A binder for this site on arsenate reductase from Pseudomonadota faces a mixed chemical problem. Acidic side chains lie close to hydrophobic ones and to lysines, and any charged group that gives up its water on binding needs a suitable partner in return.

Target sequence: MSTVKIYGIKACDTMKKALTWLESHDIDFEFHDYKKTPIDEQSLEDWLSQVPWDELINKRGTTWRKLSDEDKSDIDNAKAIRLIQSNNSMIKRPVLKIDNQIHLGFKADSYAHLFETND

Starting nanobody sequence: QVQLQESGGGLVQPGGSLRLSCAASGRIPPDPPMSWFRQAPGKEREFVAVAYKGYDMTFYADSVQGRFTVSRDDAKNTVYLQMNSLKPEDTAVYYCAIGVRTSSPRRSYYWGQGTQVTVSS

Modelled complex:
Amino acid sequence: MSTVKIYGIKACDTMKKALTWLESHDIDFEFHDYKKTPIDEQSLEDWLSQVPWDELINKRGTTWRKLSDEDKSDIDNAKAIRLIQSNNSMIKRPVLKIDNQIHLGFKADSYAHLFETND
Amino acid sequence: QVQLQESGGGLVQPGGSLRLSCAASGRIPPDPPMSWFRQAPGKEREFVAVAYKGYDMTFYADSVQGRFTVSRDDAKNTVYLQMNSLKPEDTAVYYCAIGVRTSSPRRSYYWGQGTQVTVSS
């Protein structure tokens, strides 16, 4: 049985678009709200096994820009996990997980392909 | 088997308000999402709002955000849709639906019979 989980912050405009798309296409999903429950380390380890840390971290946001030069240097997966755990707003959103595979960001065409809704 | 009964539809002027109710009975799945959809003549059914069990677990279509409020009374197995600032574009048959997990990522639904909402001068 396929499982769908979507991660992010409910108030984000891109997140609202993704959630509305899922509901409009009858996708059964679980929503993980970072404001209610911080992401756990095991999830971050699994995600970083699939994507580079610099694709997962939102470098365009103020949280990233406020980091010290030392924080931004020599980042590996272990350091990226520590940075993300200190502030989950650093994660690109949404993160869509289908079974164990993650997909970053929202575009209606990309979601349609993943669920084959526009065959 | 689940049975859904909507009520509260009617004719209202633009800018007016209506409150829809949907009572569920029968063998209701545990903690299902309770949703509202609508279908205008000649258009496909569209998502309006959903309430999941839990605090602040409501989601809305962009077209109704800020005007409609979905809520639920789990003791009565009832979902409500408060519709404010109604526009002619909101004219549709409104359907209550209870989501059911399947073997695919797509859920299926138990559907009510629908209640007509008409917004016109």

All structures and binding effects described here were model predictions, and experiments might show something different. Residues are numbered sequentially along each chain, with no antibody numbering scheme.

In the starting design, which served as the first running best, the nanobody's CDR3 lay along the target's acidic Glu23, Asp26 and Asp28. CDR2 reached from Glu23 across the target's Leu19 and Phe31 to Lys10 and Lys36.

## Trial 1: Arg101Val + Arg107His

Once Arg101Val + Arg107His was made in CDR3, the binder was predicted to grip the target far more loosely than the running best did. Both arginines had formed salt bridges with target Asp28, and Arg107 also paired with target Glu23. The variant could not be placed reliably on the target. Lost charge pairing was the likely cause, though the two mutations could not be judged separately.

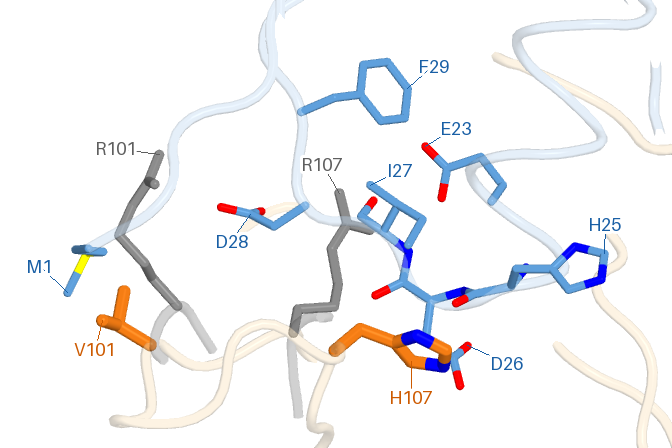
Arg101Val + Arg107His laid onto the earlier design's pose near target Glu23, Asp26 and Asp28, with old side chains gray, new ones orange and target residues blue. Each close-up shows one of several predicted models, with close polar atoms joined by dashes; some don't hold up in repeat predictions, and the text doesn't count them.

## Trial 2: Tyr109Trp

Binding was evaluated for Tyr109Trp, which hurt it badly in the model. The CDR3 tyrosine had rested against target Asp26, and with tryptophan no dependable binding arrangement emerged. The larger ring may not have fitted beside the acidic loop.

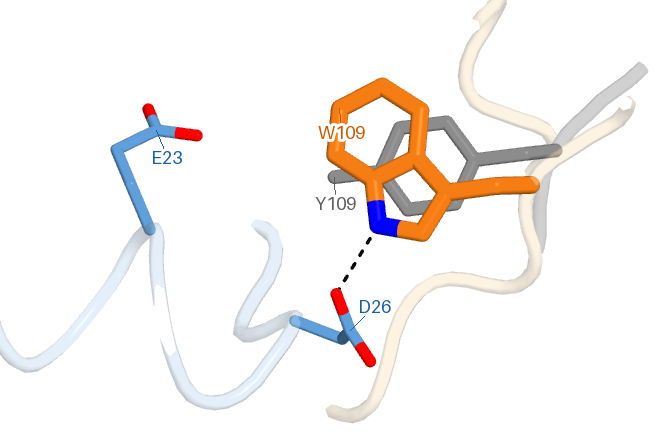
Tyr109Trp beside target Glu23 and Asp26.

## Trial 3: Tyr55Phe

The computed verdict on Tyr55Phe was that it was inconsequential, and it was not kept. The backbone of this CDR2 residue had hydrogen-bonded to target Lys36, which the phenylalanine only grazed. Neither that bond nor the tyrosine hydroxyl seemed to contribute much.

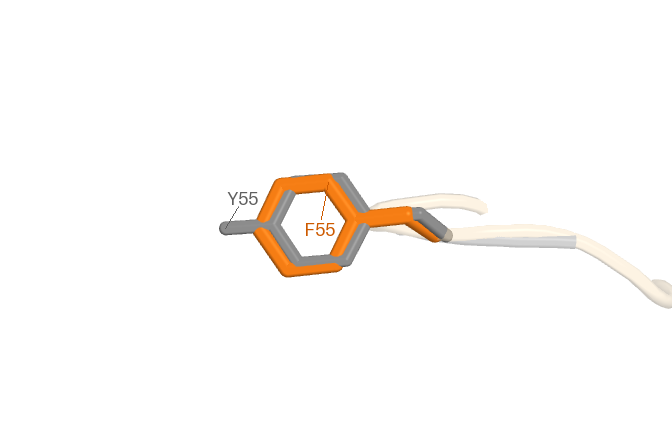
Tyr55Phe, with no target residue close enough to be drawn.

## Trial 4: Val50Pro

For Val50Pro, the model reported severely impaired binding. The CDR2 valine had lain against target Glu23, while the proline variant had no trustworthy placement. Proline restricts the backbone and lacks an amide hydrogen, so it may have distorted the base of the loop.

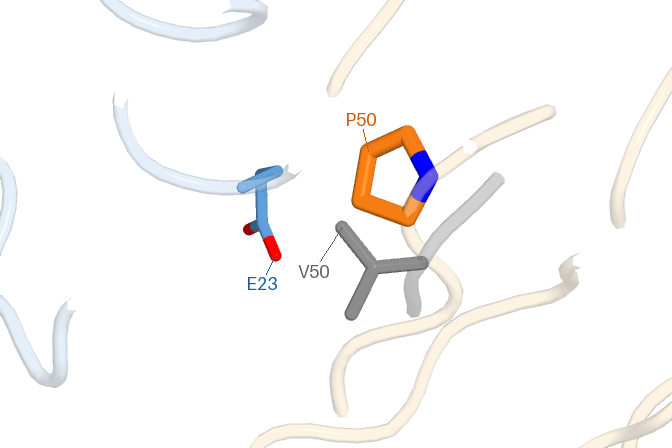
Val50Pro next to target Glu23.

## Trial 5: Thr58Pro

As far as predicted binding went, Thr58Pro was highly detrimental. The backbone of Thr58 in CDR2 had hydrogen-bonded to target Lys10, and after the mutation the complex could not be modelled with confidence. Proline was probably at odds with the backbone shape needed here.

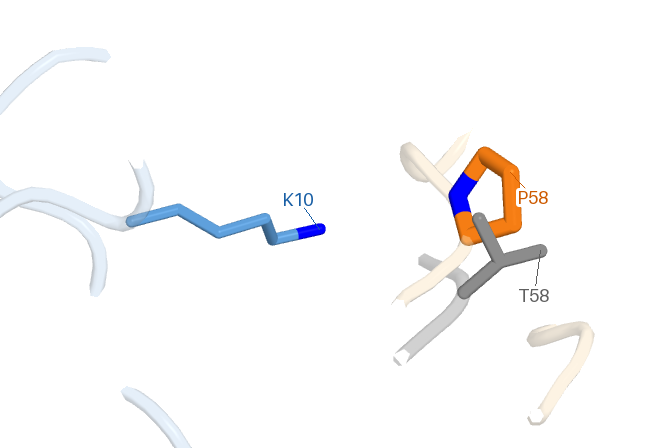
Thr58Pro next to target Lys10.

## Trial 6: Arg106Gln

With Arg106Gln in place, the binder was expected to hold the target more loosely than the running best did. The CDR3 arginine had hydrogen-bonded to the backbone of target His25 and leaned on target Ile27 and Thr117. The shorter glutamine only brushed this region. Contacts also shifted in CDR2, where binder Phe59 left target Lys10 and Phe31, so the cost may not have been purely local.

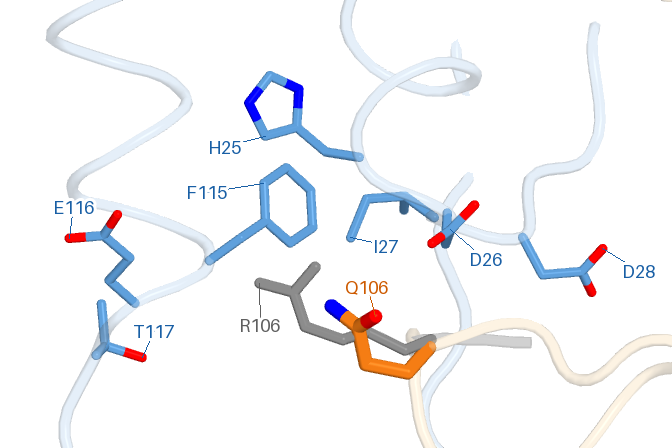
Arg106Gln among target His25, Asp26, Ile27 and Thr117.

## Trial 7: Asp56Thr + Arg106Leu

When Asp56Thr + Arg106Leu was evaluated, it hurt predicted binding. Asp56 in CDR2 had held target Lys10 through a salt bridge and a backbone hydrogen bond, whereas threonine scarcely reached it. Leu106 made only glancing contact with target His25 through Ile27, and binder Arg107 lost part of its hold on that loop. Either mutation could have been responsible.

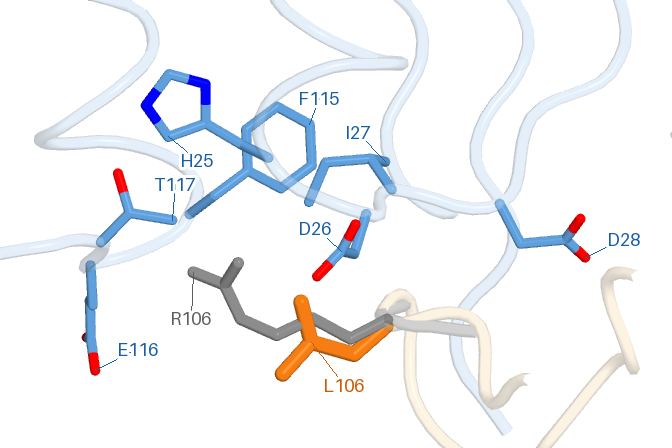
Arg106Leu near target His25, Asp26 and Ile27.

## Trial 8: Thr58Glu

The model's verdict on Thr58Glu was beneficial, and the variant became the running best. Glutamate kept the backbone hydrogen bond that threonine had made to target Lys10, so the contacts did not explain the gain. A general attraction between the new negative charge and the lysine was one possibility.

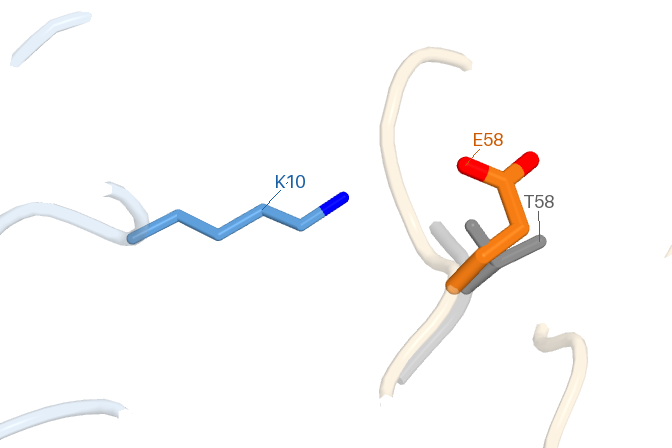
Thr58Glu beside target Lys10.

## Trial 9: Tyr55Leu + Asp56Tyr

The prediction for Tyr55Leu + Asp56Tyr was greatly impaired binding. Binder position 55 lost its backbone hydrogen bond to target Lys36. Tyr56 kept the backbone bond to target Lys10 but gave up the aspartate's salt bridge and packing. Since Tyr55Phe had shed the Lys36 bond harmlessly, suspicion fell on position 56, although removing the ring at 55 could also have mattered.

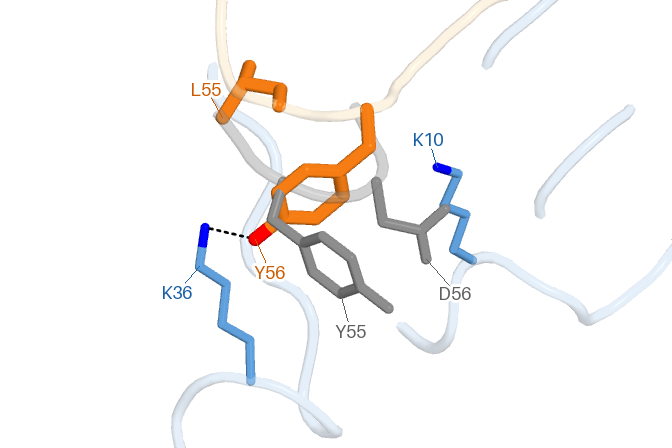
Tyr55Leu + Asp56Tyr with target Lys10 and Lys36.

## Trial 10: Asp56Gln + Tyr109Arg

In terms of modelled binding, Asp56Gln + Tyr109Arg was detrimental. Where the tyrosine had simply rested on target Asp26, Arg109 added salt bridges to target Glu23 and Asp26. Gln56, however, had no lasting contact with target Lys10. New salt bridges thus did not guarantee a net gain, perhaps because of the loss at Lys10 or the cost of stripping water from the charges.

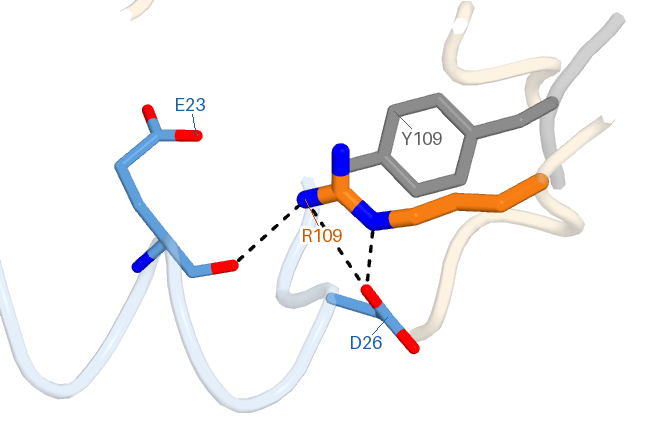
Tyr109Arg with target Glu23 and Asp26.

## Trial 11: Asp56Asn

After Asp56Asn, the binder was predicted to grip about as tightly as the running best, which stayed unchanged. Asparagine replaced the salt bridge to target Lys10 with a hydrogen bond and preserved the backbone bond and packing. This suggested that a short polar side chain of the right shape mattered more here than the charge itself.

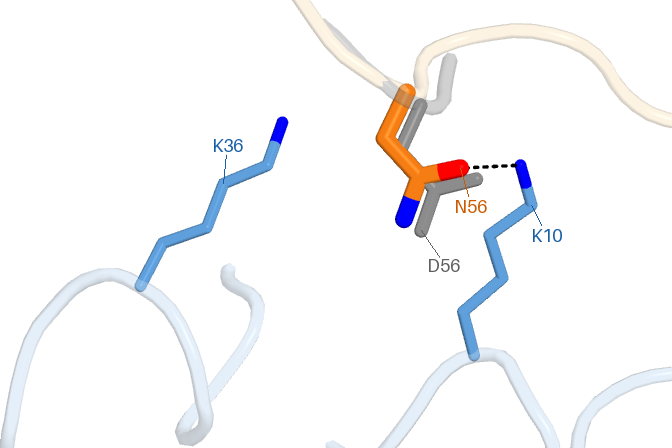
Asp56Asn near target Lys10 and Lys36.

## Trial 12: Met57Leu + Phe59Ser

Binding was computed for Met57Leu + Phe59Ser in CDR2, and the pair helped, joining Thr58Glu in the running best. Met57 had touched only target Phe31, while Phe59 covered target Lys10, Leu19 and Phe31. Afterwards Leu57 covered that patch, and Ser59 barely met target Leu19 and Thr20. Binder Tyr52 and Tyr55 also gained packing against target Phe29 and Glu30, respectively. The two mutations together may have let the loop settle closer.

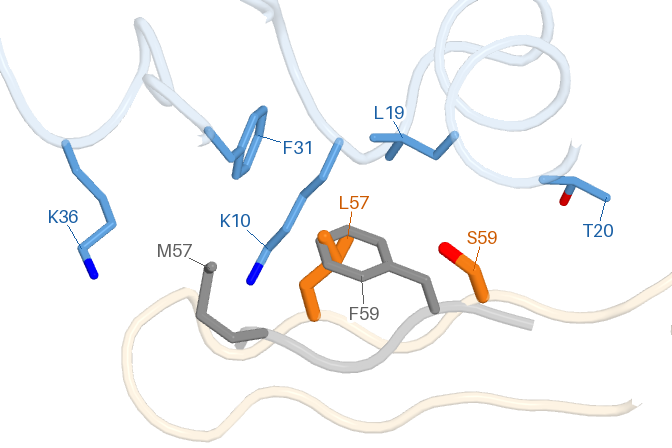
Met57Leu + Phe59Ser with target Lys10, Leu19, Thr20 and Phe31.

## Trial 13: Ser59Ile + Arg106Met

Ser59Ile + Arg106Met was judged beneficial by the model, and both mutations were carried forward. Unlike the small serine, Ile59 nestled against Leu19, Thr20 and Glu23 on the target helix. Met106 lay against target Asp26, giving up the arginine's hydrogen bonds to the backbone of target His25 and Phe115. Better filling of the space beside the helix was a plausible explanation, but neither mutation was tested alone.

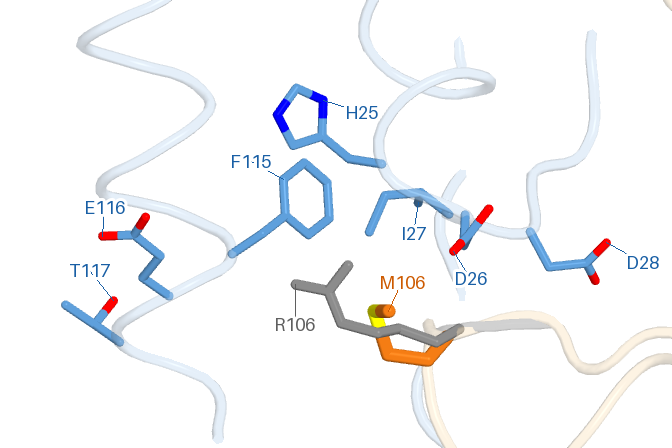
Arg106Met near target His25, Asp26, Ile27 and Phe115.

## Trial 14: Leu57Tyr

Model output for Leu57Tyr showed sharply impaired binding. Leucine had sat against target Lys10, Leu19 and Phe31, whereas tyrosine met target Lys36 instead. Binder Tyr52 and Tyr55 also lost contacts along target Phe29 through Phe31. The ring was probably too large for the place leucine had occupied.

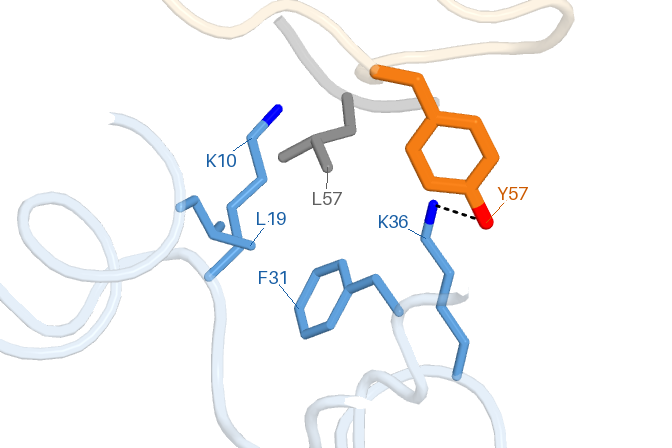
Leu57Tyr with target Lys10, Leu19, Phe31 and Lys36.

## Trial 15: Pro105Ile + Tyr109Met

As for predicted binding, Pro105Ile + Tyr109Met in CDR3 was detrimental. Ile105 retained the proline's contacts with target Ser2, Val4 and Asp28 and added one with target Phe115. Met109 lost the tyrosine's contact with target Asp26 and found no steady replacement. That made position 109 the likelier cause, though losing proline's rigidity might have contributed.

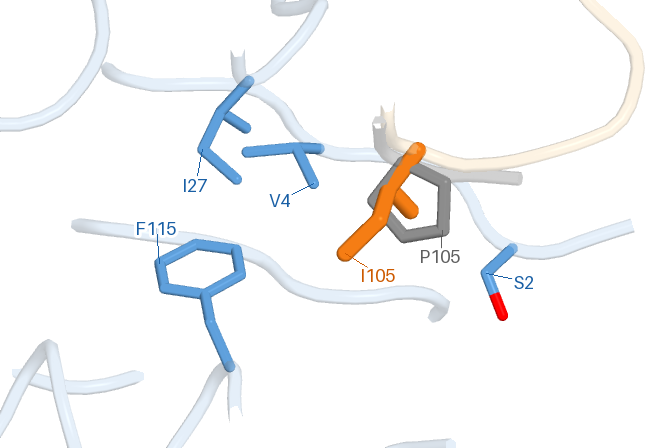
Pro105Ile among target Ser2, Val4, Ile27 and Phe115.

## Trial 16: Tyr52Phe + Asp56Ile

Once Tyr52Phe + Asp56Ile was introduced in CDR2, the modelled grip was looser than that of the running best. Phe52 still touched target Phe29 but lost the tyrosine's hydrogen bond and packing with target Glu23. Ile56 kept only the backbone bond to target Lys10, and binder Tyr55 came away from target Glu30 and Phe31. Each mutation took a polar partner from a charged target residue, which may explain the decline.

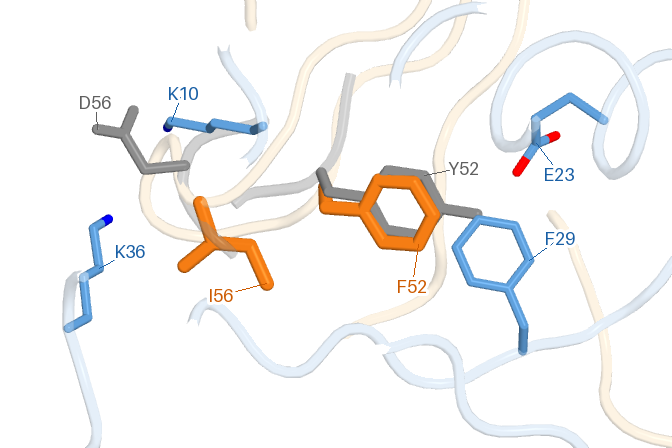
Tyr52Phe + Asp56Ile with target Lys10, Glu23 and Phe29.

## Trial 17: Arg101Gly

On evaluation, Arg101Gly neither helped nor hurt predicted binding, and it was not kept. The arginine had formed salt bridges with target Asp28 and Glu30, while glycine hardly reached Asp28. Those bridges therefore seemed dispensable. In hindsight this pointed toward Arg107His as the main problem in the first trial, although both the surrounding design and the replacement at 101 differed.

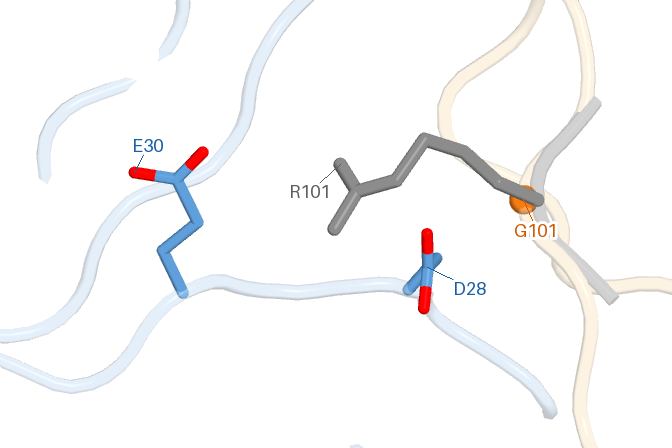
Arg101Gly beside target Asp28 and Glu30.

## The final design

The overall best came from trial 13 and was predicted to bind far better than the starting nanobody. It carried Met57Leu + Thr58Glu + Phe59Ile + Arg106Met.

Final sequence: QVQLQESGGGLVQPGGSLRLSCAASGRIPPDPPMSWFRQAPGKEREFVAVAYKGYDLEIYADSVQGRFTVSRDDAKNTVYLQMNSLKPEDTAVYYCAIGVRTSSPMRSYYWGQGTQVTVSS

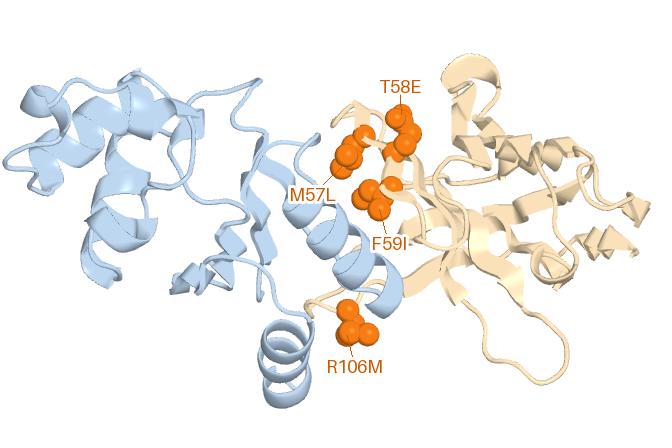
The whole final complex, with the target pale blue, the binder pale orange and the side chains that differ from the start as orange spheres.

## What this target wants from a binder

In CDR2, the predictions favored medium-sized aliphatic side chains: leucine at 57 against target Lys10, Leu19 and Phe31, and isoleucine at 59 along the target helix. Around them they favored polar residues, with aspartate or asparagine at 56 to meet target Lys10, and probably tyrosine at 52 to hydrogen-bond with target Glu23. Glutamate was preferred to threonine at 58, although it made no direct contact in the final complex.

In CDR3, they favored keeping Arg107 paired with target Glu23 and Asp28, and Tyr109 against target Asp26. Positive charge was not needed everywhere. Binder Arg101 could be spared, and methionine was accepted at 106 alongside Ile59, though glutamine there weakened predicted binding.

The predictions argued against proline at binder positions 50 and 58, tyrosine at 57 and tryptophan at 109. On the evidence of paired mutations only, they also argued against side chains at 56 that abandoned the polar contact with target Lys10.